# Designing a minibinder for the flagellar export chaperone FlgN

Target, FlgN from a Calditrichota bacterium: MPQPHGLLHLLEQRVQLQEDLKSSLSKQQSLLVNNQMTEINEVVGEQLAILETIQEYENAWQQLLLSKFSPEELAMRPLPVTERFSLSETESMQAKRLQDQLKTILKVVAELRETNQLLMNRSLSFIRGLFRSIVDTADSGAVYRKDQKSKAANVLIDRTL

Starting binder, 63 residues: MFEEIRRENKAIRAAIERISRIYEAVRSSNSDPIVQFILIIDFLFDILDVIDPQNKVYEIELS

This is the structural model for those sequences.
Amino acid sequence: MPQPHGLLHLLEQRVQLQEDLKSSLSKQQSLLVNNQMTEINEVVGEQLAILETIQEYENAWQQLLLSKFSPEELAMRPLPVTERFSLSETESMQAKRLQDQLKTILKVVAELRETNQLLMNRSLSFIRGLFRSIVDTADSGAVYRKDQKSKAANVLIDRTL
Amino acid sequence: MFEEIRRENKAIRAAIERISRIYEAVRSSNSDPIVQFILIIDFLFDILDVIDPQNKVYEIELS
Repeated sequence: MPQPHGLLHLLEQRVQLQEDLKSSLSKQQSLLVNNQMTEINEVVGEQLAILETIQEYENAWQQLLLSKFSPEELAMRPLPVTERFSLSETESMQAKRLQDQLKTILKVVAELRETNQLLMNRSLSFIRGLFRSIVDTADSGAVYRKDQKSKAANVLIDRTL
Repeated sequence: MFEEIRRENKAIRAAIERISRIYEAVRSSNSDPIVQFILIIDFLFDILDVIDPQNKVYEIELS
């Protein structure tokens, strides 16, 4: 059974995981900008693994906070972490630095998310203009087919309108 | 309040698991590259929809 993680360790891991997510979103953006269809597949698996790990560390973070604060105290912000964890001056400065880094990274991740959504909409709209037969096959509807071509046509219709 | 956070986290985990299952089925298929690209983009949209609430859950104010 692994040892309980300390405050600074969990903050460091939360920062690192958001850096990993930021890097994966930046890779996704580059692939979309350069129309690199063959490499985009790997980004899905990569991001899912990062998100799963983020959830594991979020659970560990919440468990640590519950060990020092009541649920009522957790509802009241800001949390007096330096006092409650008896942090040294150096440890308190590091915790504040990591929290500031986390806030900054979360903002960048949100911006990349927004940009990547626009790029993905652009890519689908471009493909829809070139491959109208995919859309026409789904719209014909004489026999509903649950294959990937019909599903792709529905994605084009739903995401480009 | 803390049960609300737990409920949100459970929903996020469920979404990740659902996306992962469907993605593995699509990844193992032998489809037209253009069709596969379109489906991969749809998974990336679903992932971005998970990232937004996940970032919200991660924010906490420390002093």

The site ran along FlgN's helices, mixing nonpolar residues such as V44, L48, M120 and L124 with polar ones such as Q55 and R113. The binder lay against it with two helices, the second making most of the contacts. All structures and binding outcomes here were computed, not measured.

## Target Q55 and the middle of binder helix 2

Step 1 made R13D in helix 1, where the arginine had rested against target Q55. Predicted binding went up sharply, and this became the working design. D13 hydrogen-bonded to target Q55, as binder Q54 now did too. Shedding a long, positive side chain may have mattered as much as the new bonds.

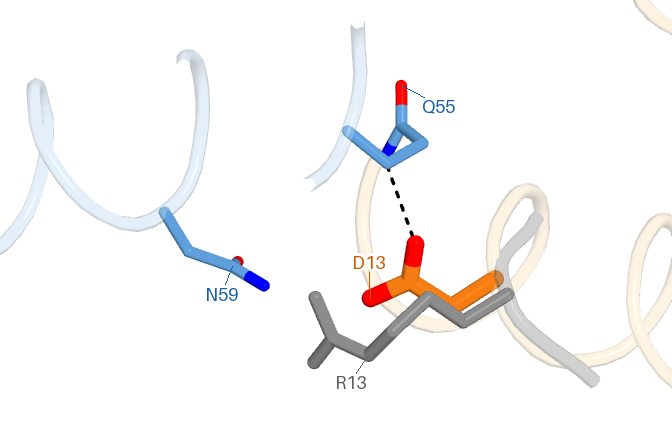
R13D beside target Q55 and N59, with the old side chain gray, the new one orange and target residues blue. In every panel, a dashed line is a polar contact in that particular model; the text counts only contacts that most of the models share.

Step 2 tried I47T in helix 2, where the isoleucine had packed against target V44, Q47 and L48. The predicted affinity trailed that of the working design by a wide margin. Threonine only grazed those residues, probably being too small and polar for this largely greasy patch.

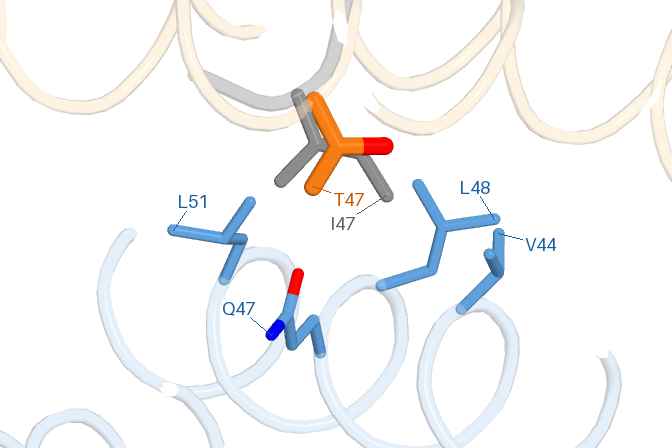
I47T with target V44, Q47, L48 and L51.

Step 3 combined I16V/I47N/L62W. I16 had touched target L51 and E52, I47 the V44 patch, and L62, near the C-terminus, target Q99, L102 and K103. With these changes, modelled affinity fell steeply. The binder shifted, V16 kept only target E52, N47 held no lasting contact, and W62 lay against target V81, A95, K96 and Q99. A polar residue at 47 was again a suspect, though not isolated.

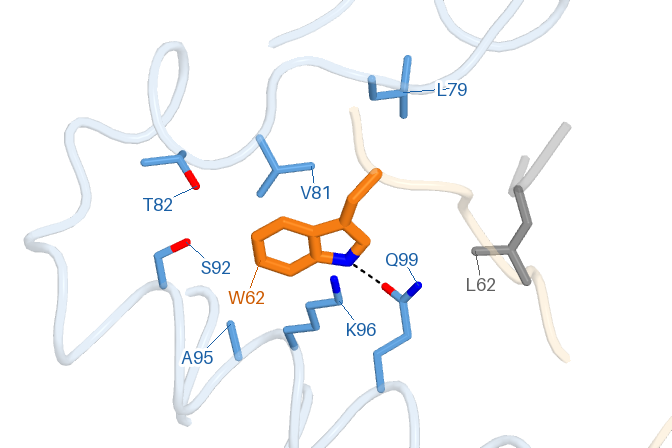
L62W near target V81, A95, K96 and Q99, with the old binder laid onto the new pose.

Step 4 was F2H/F37A/L48Y. F2 had sat among target Q62, L65, L66 and L74, F37 on target M37, I40 and I127, and L48 on target R113, Q117 and M120. Carrying these, the binder was predicted to interact far more weakly. In a shifted pose, H2 retained only target L66, A37 lost its partners, and Y48 left target M120 while hydrogen-bonding to Q28. Nonpolar packing thinned at all three positions, plausibly explaining the loss.

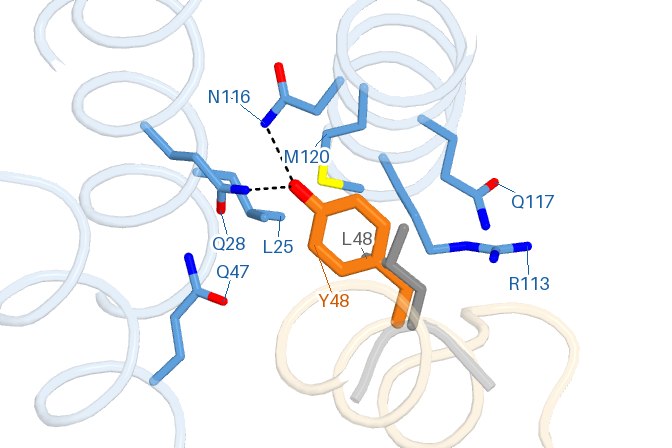
L48Y among target L25, Q28, R113, Q117 and M120.

Step 5 introduced I47V/I51V/L62T. I47 had covered the V44 patch, I51 target L21 and L25, and L62 target Q99, L102 and K103. Computed binding went down heavily. The binder moved again: V47 touched only target L48, V51 traded target L25 for L51 and R113, and T62 relocated to target T82, S92, A95 and K96. The shorter side chains may together have filled the site too poorly to hold the pose.

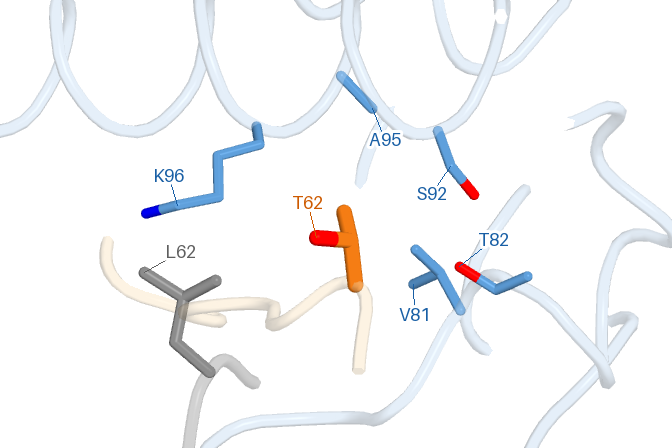
L62T near target T82, S92, A95 and K96, with the old binder laid onto the new pose.

## Around target N41, A152 and M120

Step 6 made V35L early in helix 2, where valine had contacted target Q148, K149 and A152. The expected affinity roughly equalled that of the working design, which was retained. Leucine touched only target A152, suggesting that the other contacts contributed little.

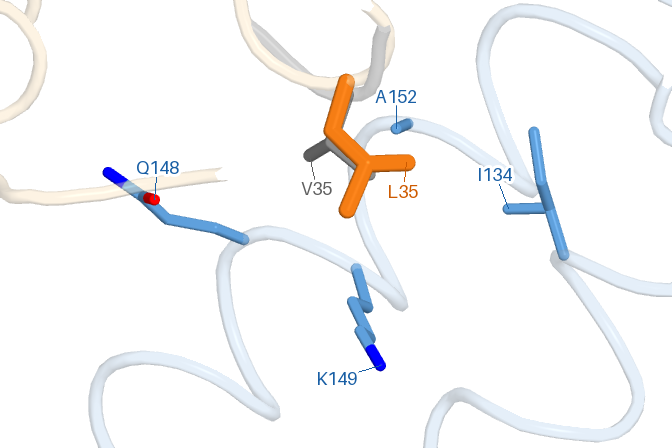
V35L beside target Q148, K149 and A152.

Step 7 tried S20G/Y23F/V35F. In helix 1, S20 had hydrogen-bonded to target E52, and Y23 to target N41 while lying on V44, G45 and L48. V35 had the contacts just described. With this set, predicted affinity fell. G20 and F23 made no such bonds, although F23 still touched target N41 and V44, and F35 met target K149 and A152. The missing hydroxyls, or glycine's poor fit to a helix, could have been responsible.

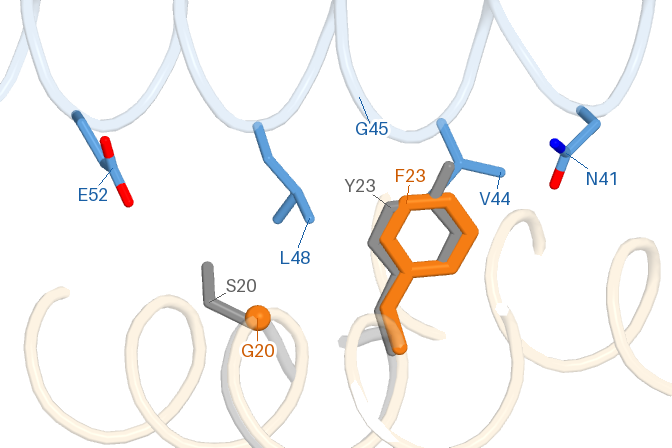
Y23F and S20G with target N41, V44, L48 and E52.

Step 8 combined S20Y/I34Y/I40N. S20 had bonded to target E52, I34 had touched target F131, and binder I40 had met target I40 and N41. The variant's modelled interaction about matched the working design's, and it was not adopted. Y20 kept its bond and added contacts with target L48 and A49, Y34 added target M37, and N40 hydrogen-bonded to target N41. Y23 lost its bond to that asparagine's side chain, so gains and losses may have cancelled.

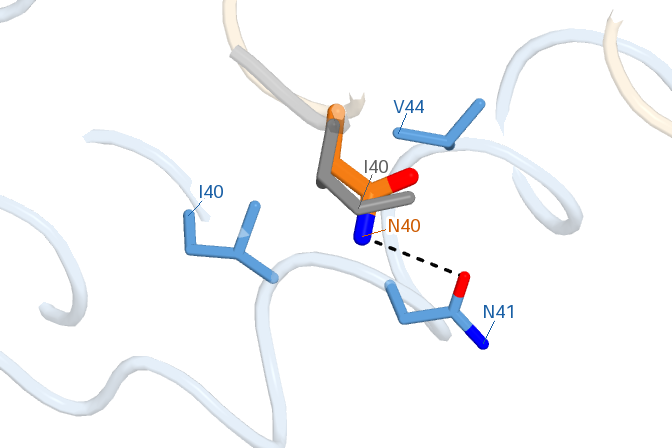
I40N beside target I40, N41 and V44.

Step 9 was R27I/I38V/D52Y. R27 had brushed target N41, I38 had contacted target L124, I127, A152, V155 and L156, and D52 had leaned on target R113. Predicted binding stayed put, as did the working design. Each replacement kept the same partners, which probably explained the tolerance.

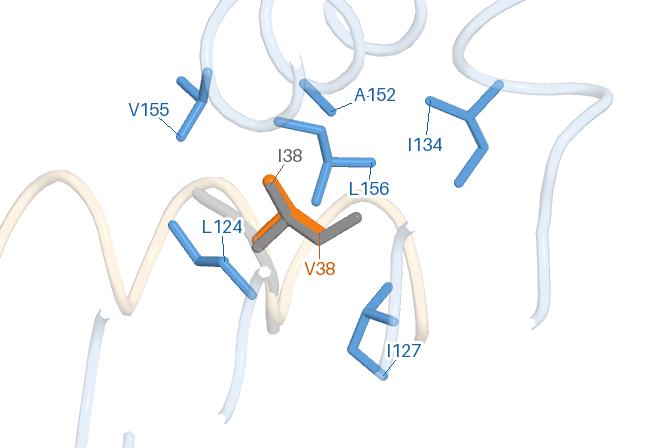
I38V among target L124, I127, A152, V155 and L156.

Step 10 introduced I34T/L44I/L48W. I34 had touched target F131, L44 target Q28, I40, V44 and M120, and L48 target R113, Q117 and M120. The computed affinity lagged far behind the working design's. T34 had no stable partner and I44 lost target Q28, while W48 added target Q28 and N116. As in step 4, a large ring at 48 may have fitted poorly, but neither step tested it alone.

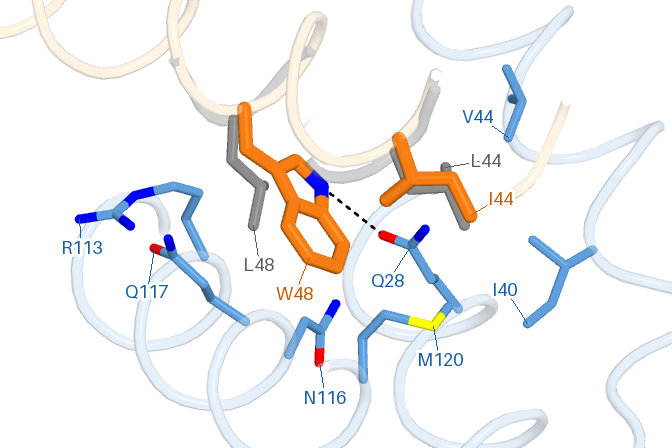
L48W and L44I with target Q28, V44, R113, N116 and M120.

## The polar stretch from target Q55 to E58, and around R113

Step 11 made D13T, replacing the aspartate bonded to target Q55. With it, predicted affinity stayed about where it was, and D13 was kept. Threonine scarcely reached target Q55, so the gain in step 1 probably owed more to removing arginine than to aspartate's hydrogen bond.

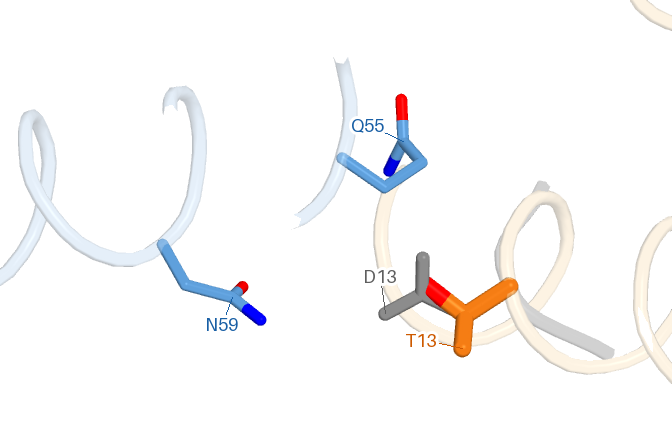
D13T beside target Q55 and N59.

Step 12 tried F45L/Q54R/E61L in helix 2. F45 had contacted target Q117, M120, N121 and R159, and Q54 had bonded to target Q55. E61 had formed a salt bridge with target R14 but sat near the like-charged target E58. Carrying these changes, the binder was predicted to bind more strongly, and all three entered the working design. L45 kept target Q117 and M120, R54 kept the bond and added packing on target I54, and L61 settled against target W61. Relief of charge repulsion and new nonpolar contact were plausible causes, though no single change could be credited.

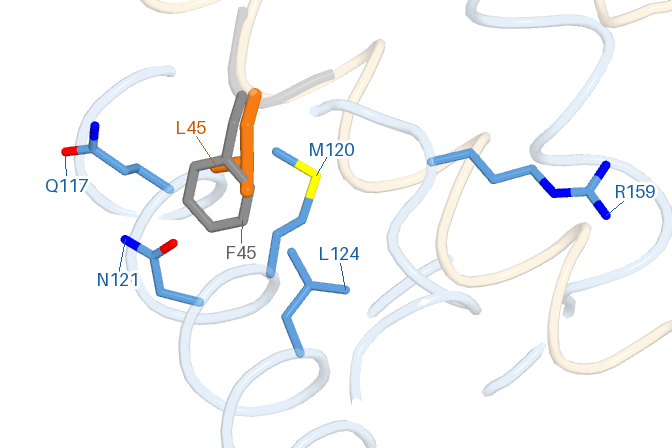
F45L with target Q117, M120, N121 and R159.

Step 13 combined E4D/L39V/D52I. E4 and D52 had formed salt bridges with target R77 and R113 respectively, while L39 had no consistent partner. Predicted binding dropped sharply. The complex could not be modelled reliably, leaving the new contacts unknown. Shortening one acid and removing another might have broken both bridges, although position 52 had accepted tyrosine in step 9.

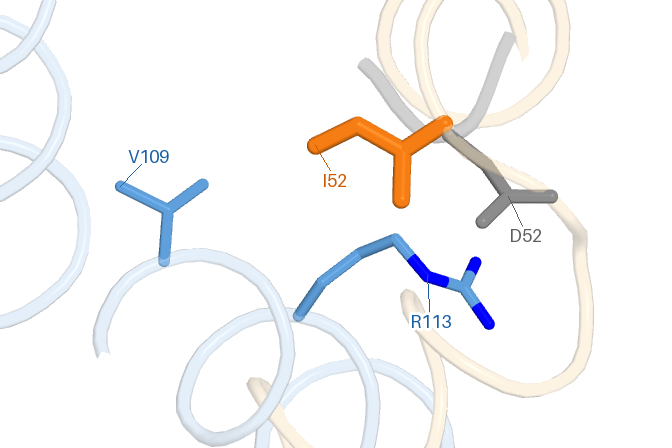
D52I near target V109 and R113, with the variant laid onto the earlier design's pose.

Step 14 made Y58I. The tyrosine had spanned target R14, Q18, E58, L102 and L106, hydrogen-bonding to E58. The modelled affinity fell short of the working design's. Isoleucine kept target E58, L102 and L106 but lost the bond and the other two partners, suggesting that the ring's reach and its hydroxyl suited this mixed surface.

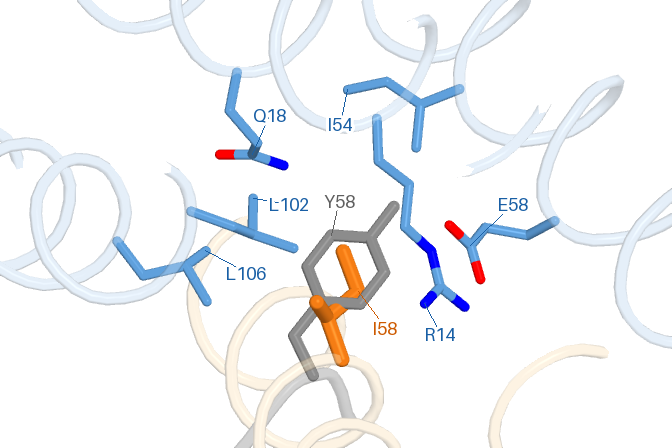
Y58I among target R14, Q18, E58, L102 and L106.

## The nonpolar face of helix 2 and the binder's tail

Step 15 tried F43W, where phenylalanine had rested on target V44. With tryptophan, expected affinity fell. The larger ring hardly touched that valine, perhaps because it could not sit as closely, and new contacts from binder V35 and I38 to target L156 did not compensate.

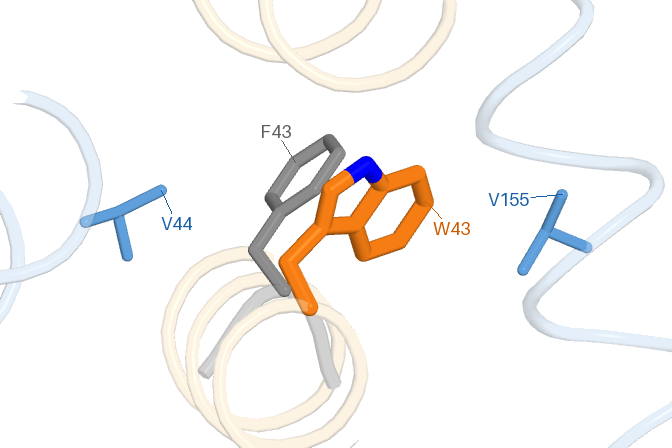
F43W with target V44 and V155.

Step 16 was L44E/L48S/D49N. L44 had nestled among target Q28, I40, V43, V44 and M120, and L48 against target R113, N116, Q117 and M120. D49 had only skimmed target R113 and Q117. The variant's predicted interaction was far weaker than the working design's, and no trustworthy placement emerged. Putting a charge and a small polar group in place of the two leucines probably disrupted the nonpolar core.

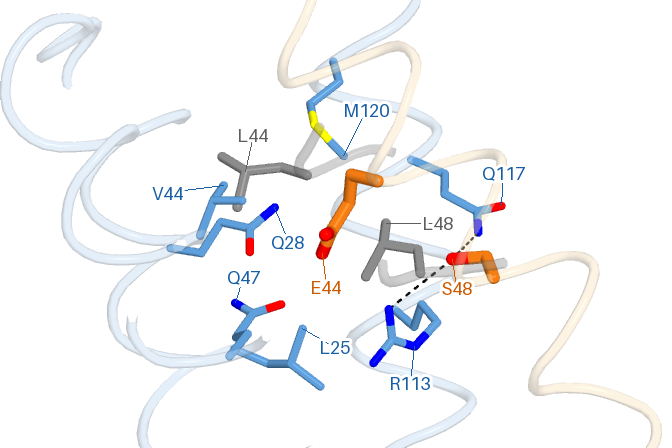
L44E and L48S with target Q28, V44, R113, Q117 and M120.

Step 17 made S63N at the C-terminus, where serine had lightly touched target R77. Computed binding held level, and the change was not kept. Asparagine merely brushed target P78, consistent with a tail that contributed little.

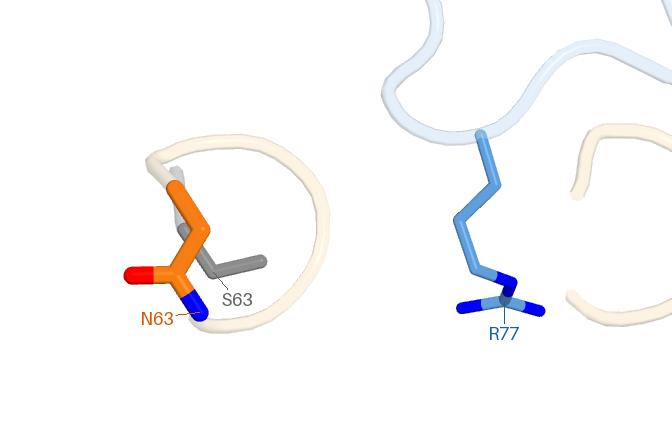
S63N near target R77.

Step 18 introduced N9H/F37Q/I41F. N9 had hydrogen-bonded to target Q55 and N59, F37 had covered target M37, S123 and I127, and I41 had met target M120 and L124. The predicted affinity was on a par with the working design's, which stood. H9 kept the bonds to target Q55, Q37 retained only target M37, and F41 additionally reached target L32, M37, I40 and S123. The ring at 41 may have replaced the packing lost at 37.

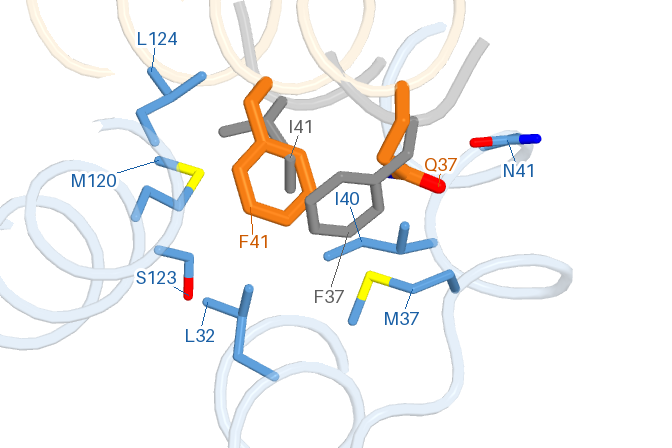
I41F and F37Q with target L32, M37, I40, M120, S123 and L124.

## What FlgN wants from a binder

The best design came from step 12 and carried R13D/F45L/Q54R/E61L. Its interface was modelled with confidence, and its predicted binding far exceeded that of the starting binder.

Its sequence: MFEEIRRENKAIDAAIERISRIYEAVRSSNSDPIVQFILIIDFLLDILDVIDPRNKVYEILLS

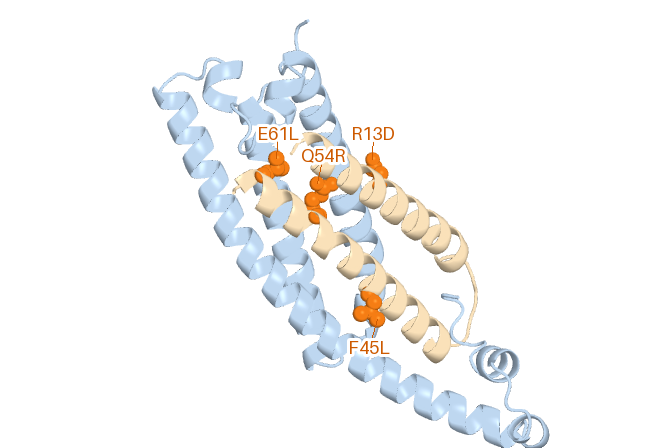
The final complex, with the target pale blue, the binder pale orange and side chains differing from the start shown as orange spheres.

The predictions favored a nonpolar face on helix 2, fitted closely to target V44, L48, M120 and L124. Single changes supported isoleucine at binder position 47, phenylalanine at 43 and, further along, tyrosine at 58 reaching target E58. Combined changes pointed less directly to leucines at 44, 48 and 62, isoleucine at 51, phenylalanine at 2 and an aromatic ring at either 37 or 41.

Around that core, the models favored aspartate or threonine at 13, and L45, R54 and L61 as a set. More tentatively, they favored keeping the acids at 4 and 52 opposite target arginines. Positions 35 and 63 tolerated conservative changes. The choices to avoid, by these predictions, were arginine at 13, tryptophan at 43, smaller or polar side chains at 47, and probably polar residues at 44 and 48 or large rings at 48.